The binder covered a surface of strands and adjoining loops on RNA 2',3'-cyclic phosphodiesterase from Bacillaceae, where aromatic side chains lay among arginines and lysines. All structures were computed, and every effect on binding was a prediction drawn from them rather than a measurement.

Target sequence: MIKTHYFIAVTLEEKIKEQLAKWSESVKSHFPFRTWVHQQDYHITLAFLGETPTEKGEAVCEKLHEIGQQHERFSLTLAEIGIFGQPRAPRILWQTVEQEQALIALRNDVYGACEHIGFTLDARPFAPHITIARKWQGEEEFSLEKLKSFERVQGCFTVKEVILYRTHLDRVPKYEAIALFPLSH

Starting minibinder, 69 residues: QSPLEKGKKILEDYTNYPYIPPGPEIPPATIEEAEKDPKLMYRLLKALRKFFPDDEDLNEVIKEVKKLQ

Modelled complex:
Amino acid sequence: MIKTHYFIAVTLEEKIKEQLAKWSESVKSHFPFRTWVHQQDYHITLAFLGETPTEKGEAVCEKLHEIGQQHERFSLTLAEIGIFGQPRAPRILWQTVEQEQALIALRNDVYGACEHIGFTLDARPFAPHITIARKWQGEEEFSLEKLKSFERVQGCFTVKEVILYRTHLDRVPKYEAIALFPLSH
Amino acid sequence: QSPLEKGKKILEDYTNYPYIPPGPEIPPATIEEAEKDPKLMYRLLKALRKFFPDDEDLNEVIKEVKKLQ
């Protein structure tokens, strides 16, 4: 049995979540992925914490409060759709955002604080993305070109807080916002 | 499809076809060994889960492989 996981993320504004969910519904019958992410679960992960003892969780909350006061709100703009895994049978379908230095700076502070607290984090380069769907199940090969022929969601949104999430793998939506840490301004 | 065959496919998807971000590096020979060794497969899949904890397919295969031990 998988134990409860925690992660730190930013979320999208509800209007963008609704647009992504509507887009997902419009393409779902043509692109059979096993799992499509619930509208309320869209996010951009800054750090995966995994199992989090109470003392470390409290330390994270203190640092995230401080970090929120040191970072201004900023906008993100939706960019490309991509995949991870085999091109003909992807493991993950994701939406990216245009490069934004404010997001990179925020993530670097969150990541550094969590390492200082003692978490072992993913050492791979930060690649901000919004997971949309998982595990291609179509009998025909996946075609990114075909998917991109569908009109995509365009828009921007303001990041206003950092969120500590708890994962509930036995339900949908899966993520519970344990605490919110507003950014300044 | 056996749990070990499912596990091998998952490891290959995340290691042999990396995009952004890159997947973990697991040598192909190690993946071939894991197909024959439930304990090794279990360890590799659990290590992969640290990066993809919300992959339902991965989580189900981990449970199936655990039962082979």

Initially, binder Tyr14, Tyr19, Phe52 and Pro53 covered nonpolar target residues including Phe48, Phe84 and Ile92, while acidic binder side chains paired with target Arg34, Arg91 and Lys174. Each trial modified the best design so far, called the parent.

The first trial made K63E in helix 4, where binder Lys63 had no steady target contact. According to the model, binding was about the same, and the parent was kept. Glu63 also made no lasting contact, which probably explained why the charge reversal mattered little.

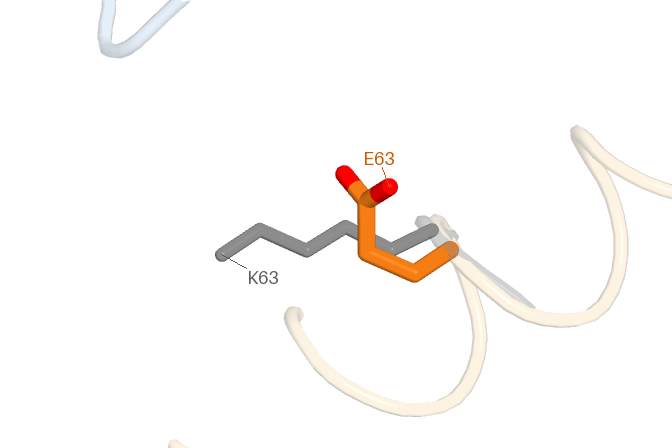
Binder substitution K63E, with the old side chain gray and the new one orange; target residues, blue in close-ups, are too distant to appear here. Dashes in these pictures mark polar contacts in a single prediction; the text counts only contacts that most of the models share.

G23M and F51Y were made together. Binder Gly23, in a loop, grazed target Phe84 and Arg124, while Phe51 in helix 3 rested against target Asp122. Judged against the parent, the pair diminished predicted binding. No reliable pose emerged, and neither substitution could be blamed separately.

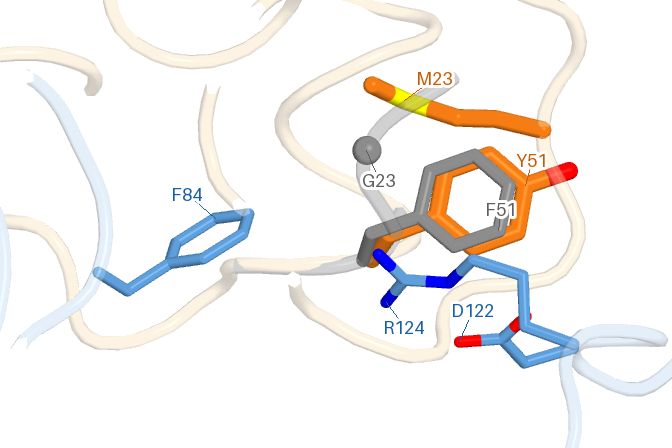
G23M and F51Y laid onto the parent's pose, with target Phe84, Asp122 and Arg124.

P22I and F51A replaced binder Pro22, whose backbone hydrogen-bonded to target Arg124, and the binder ring beside target Asp122. The modelled interaction benefited, and this variant became the parent. Ile22 kept the hydrogen bond and added packing against target Phe84, while Ala51 only brushed target Asp122 and Arg124. Both added nonpolar contact and less bulk beside a carboxylate may have helped.

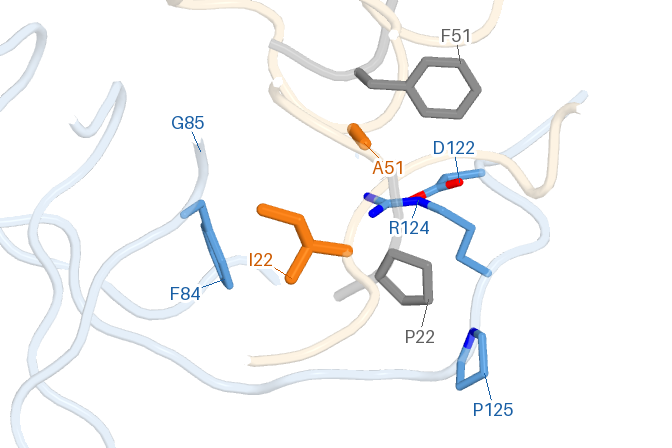
P22I and F51A, with target Phe84, Asp122, Arg124 and Pro125.

D13A and D57R altered two binder aspartates: Asp13 in helix 1 engaged target Gln86 and Arg91, and Asp57 in helix 4 formed salt bridges with target Arg34 and Arg91. The variant was predicted to bind far less readily. It could not be placed confidently, plausibly because two complementary charges were gone and an arginine now faced arginines.

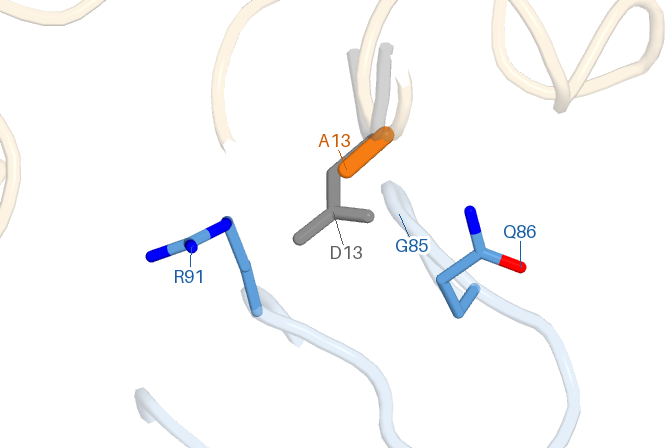
D13A, with the variant laid onto the parent's pose, beside target Gly85, Gln86 and Arg91.

F52Q replaced a binder loop ring that lay against target Phe84, Ile92 and Arg124. Once it was made, the computed interaction was undermined. The pose shifted and Gln52 hydrogen-bonded to target Arg134, apparently a poor exchange for hydrophobic packing.

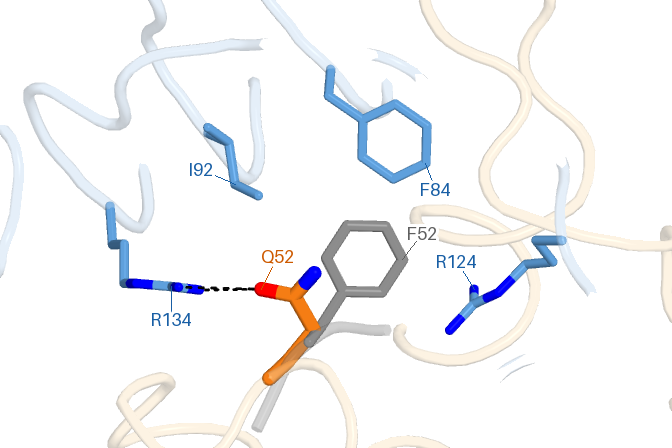
F52Q, with target Phe84, Ile92, Arg124 and Arg134.

K50A shortened binder Lys50 in helix 3, which leaned on target Asp122. In the model, it greatly decreased binding. No dependable pose remained, suggesting that the lysine's reach, and perhaps its charge near an acidic residue, helped seat the binder.

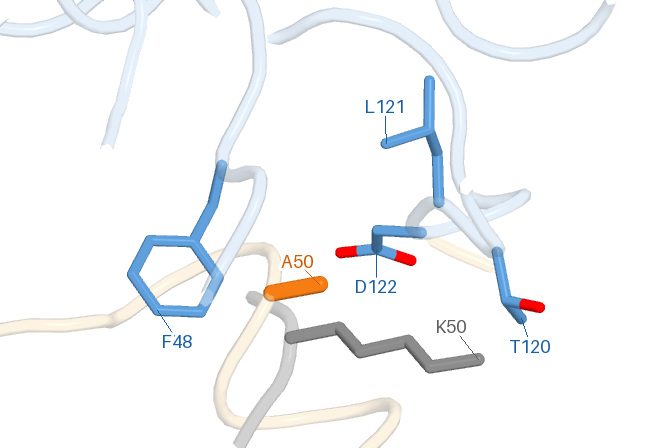
K50A, with target Phe48, Thr120, Leu121 and Asp122.

Y17M changed a binder loop tyrosine that had no steady target contact in this parent. It conferred much poorer predicted binding. The pose became uncertain, which the parent's contacts did not explain, although Tyr17 had covered target Gly85, Gln86 and Pro87 in the starting design.

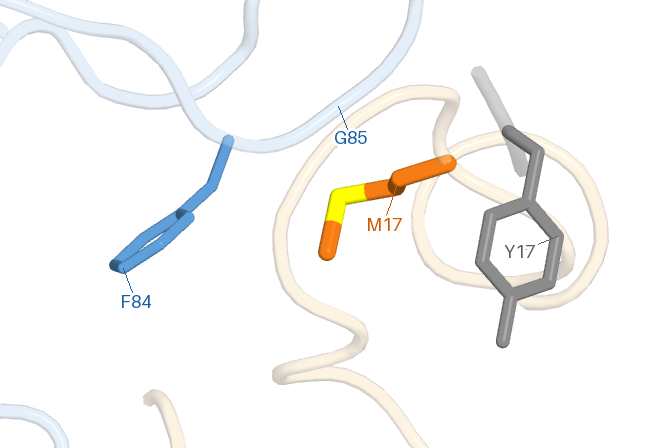
Y17M, with target Phe84 and Gly85.

I20P altered a binder loop residue that touched target Phe84. The predicted interaction improved, and the substitution was carried forward. Pro20 kept that contact and also reached target Trp94, while binder Tyr17 regained target Gly85 and binder Ile22 lost its backbone hydrogen bond. Proline restricts the backbone and may have held the loop in a favorable shape.

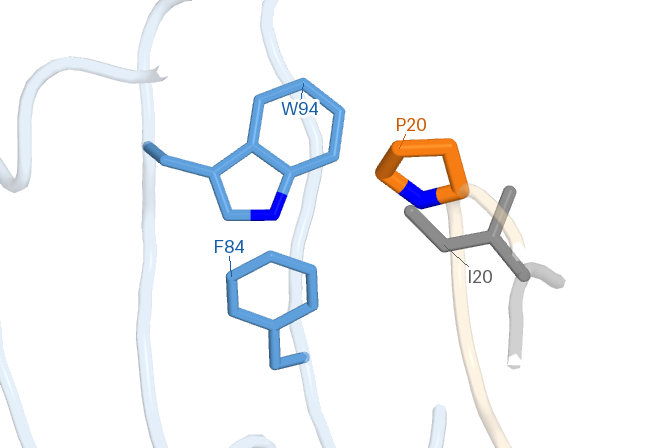
I20P, with target Phe84 and Trp94.

P53A replaced the binder loop proline resting on target Phe48. The binder was now expected to bind less readily. Ala53 still touched the same ring, so the cost may have come from a smaller packing surface or a looser loop.

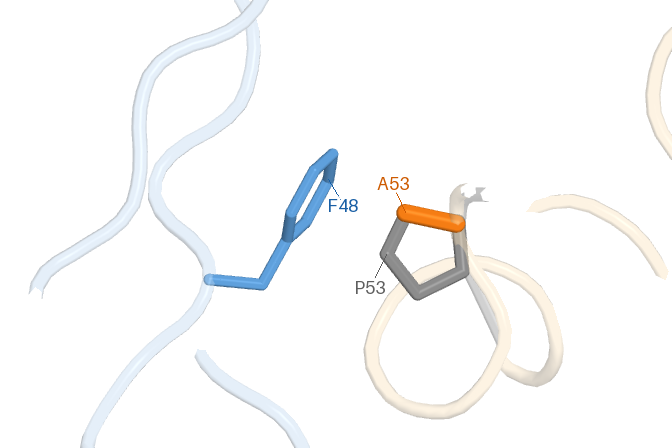
P53A, with target Phe48.

A51Y enlarged binder Ala51, which in this parent contacted target Arg124. With it in place, the modelled interaction weakened. Tyr51 met target Phe48 and Asp122, but binder Lys50 lost its contact with that aspartate, suggesting that the ring displaced a more useful neighbor.

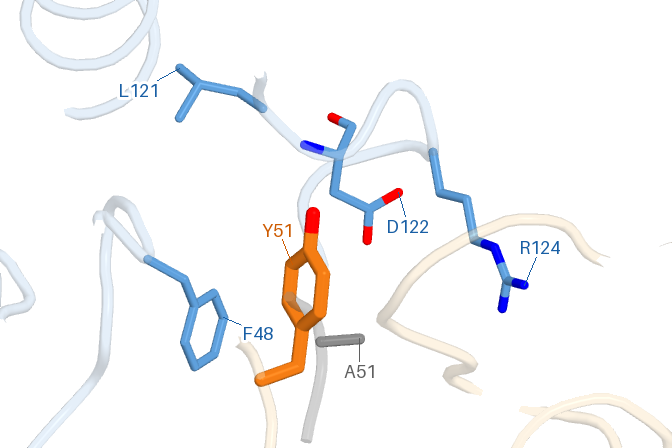
A51Y, with target Phe48, Leu121, Asp122 and Arg124.

A51F returned the original phenylalanine in place of the same alanine beside target Arg124. The model indicated a large decrease in binding. Phe51 touched target Phe48, Asp122 and Arg124, and binder Lys50 again lost target Asp122. Both rings thus appeared to compete with the lysine, although the contacts did not explain why phenylalanine cost more.

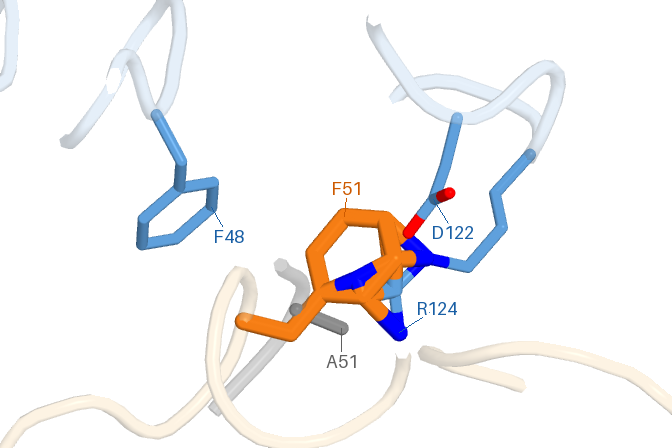
A51F, with target Phe48, Asp122 and Arg124.

D55Y replaced a binder loop aspartate that formed a salt bridge with target Arg91. Relative to the parent, it sharply diminished predicted binding. No convincing pose was found, probably because a bulky neutral ring could not replace the charge pair.

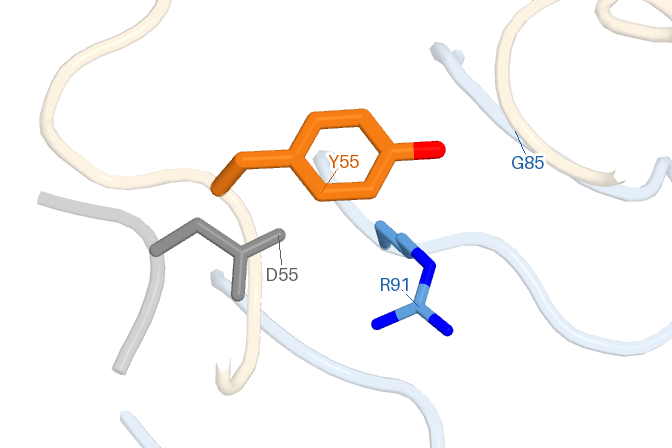
D55Y laid onto the parent's pose, with target Gly85 and Arg91.

I22P and A51F restored two starting residues. Binder Ile22 had contacted target Phe84 and Arg124, and binder Ala51 the same arginine. The computed interaction suffered greatly. Pro22 touched target Phe84 and Phe51 took over target Asp122 from binder Lys50, while binder Pro20 lost target Phe84 and Trp94. Because A51F alone was already very costly, the share of I22P remained unclear.

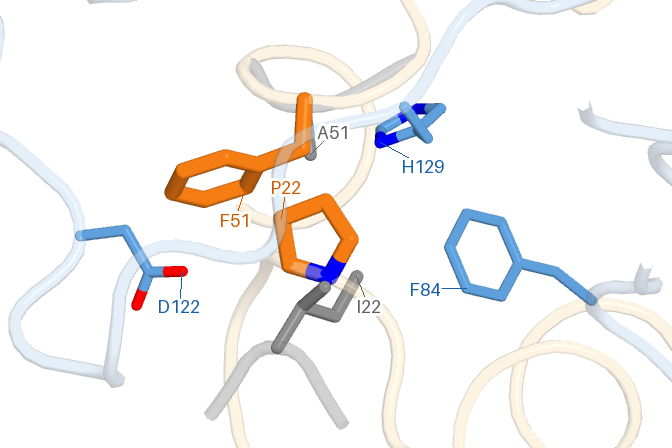
I22P and A51F, with the parent laid onto the new pose, beside target Phe84, Asp122 and His129.

Y14W enlarged binder Tyr14 in helix 1, which sat against target Phe84 and Arg91. The resulting binder was predicted to engage the target far less readily. It had no reliable pose, perhaps because the wider indole did not fit the space occupied by tyrosine.

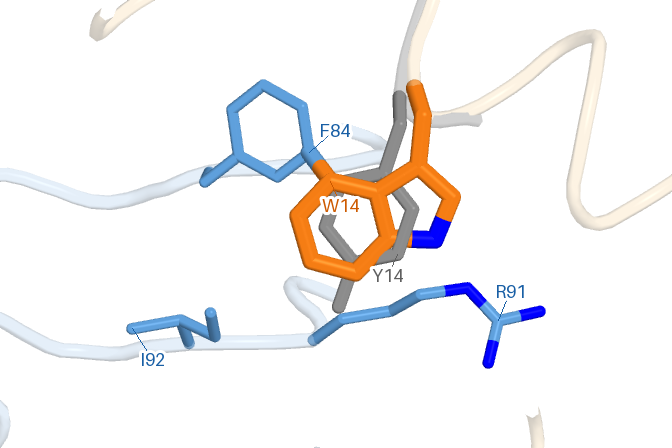
Y14W, with target Phe84, Arg91 and Ile92.

N16F changed binder Asn16 in helix 1, which made no steady target contact. Once it was introduced, the predicted interaction strengthened, and the variant became the parent. Phe16 made no steady contact either, so the interface offered no explanation; an effect on the binder's own fold was possible.

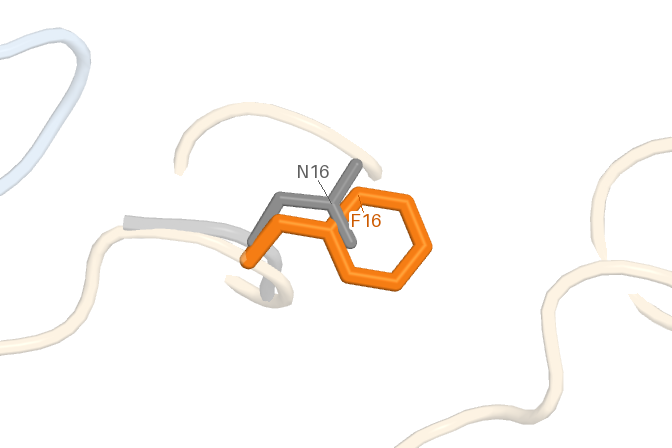
N16F, with no target residue close enough to be drawn.

D57S removed the binder carboxylate paired with target Arg34 and Arg91. According to the model, binding decreased greatly. The binder could not be confidently positioned, suggesting that these salt bridges mattered even with binder Asp13 intact and no positive charge introduced.

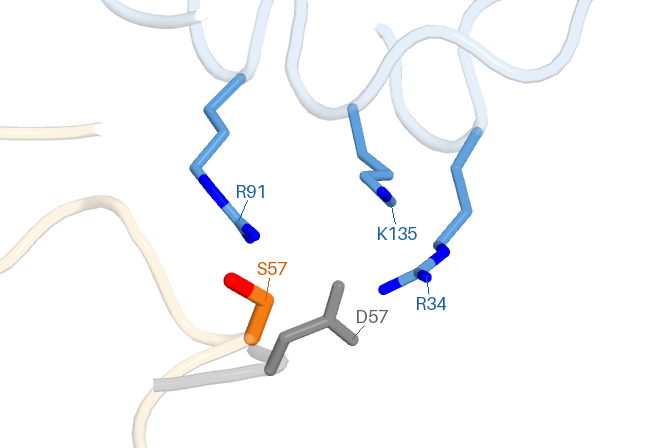
D57S laid onto the parent's pose, with target Arg34, Arg91 and Lys135.

D54G removed a binder loop side chain that formed salt bridges with target Arg134 and Lys174 and a hydrogen bond with target Tyr175. Compared with the parent, it conferred weaker predicted binding. Gly54 offered only a backbone hydrogen bond to target Arg134, probably too little to replace the carboxylate.

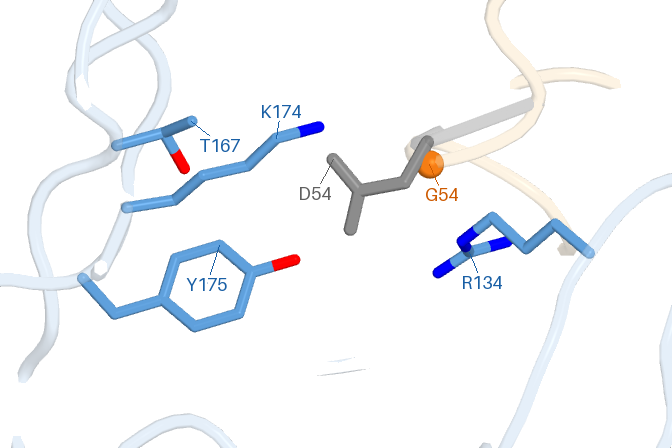
D54G, with target Arg134, Thr167, Lys174 and Tyr175.

The best design overall carried N16F, I20P, P22I and F51A. Its predicted binding was far better than that of the starting design, and its interface was modelled with confidence.

Final sequence: QSPLEKGKKILEDYTFYPYPPIGPEIPPATIEEAEKDPKLMYRLLKALRKAFPDDEDLNEVIKEVKKLQ

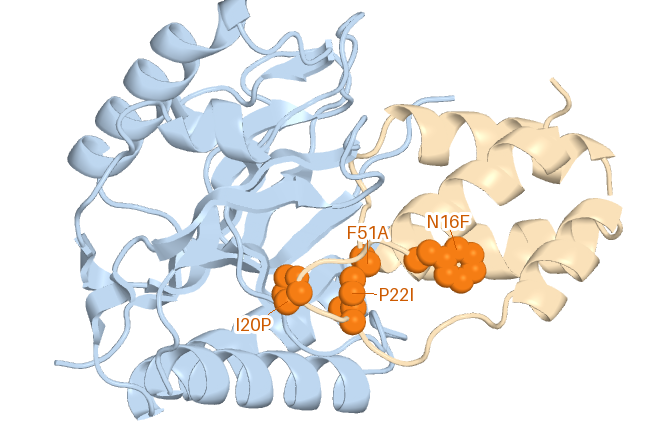
The final complex, with the target pale blue, the binder pale orange and side chains that differ from the start as orange spheres.

The predictions favored a binder that met the target's basic residues with carboxylates: Asp57 at target Arg34 and Arg91, Asp55 at target Arg91, and Asp54 at target Arg134 and Lys174. Binder Asp13 also paired with target Arg91 but was never changed alone. Nonpolar coverage was best supplied by binder Tyr14 and Phe52 at target Phe84, Pro53 at target Phe48, and Tyr17 along target Gly85 to Pro87.

Near target Asp122, the models preferred a long lysine at binder position 50 beside a small residue at 51. They also favored binder Phe16 and Pro20, possibly for shaping the binder, since neither held a steady contact in the final complex. Binder Ile22 lay against target Arg124 and Pro125, though its contribution was not isolated. The changes to avoid, by these predictions, were neutralizing the aspartates named above, placing a ring at 51, shortening Lys50, making position 52 polar, and swapping Tyr14 for tryptophan, Tyr17 for methionine or Pro53 for alanine.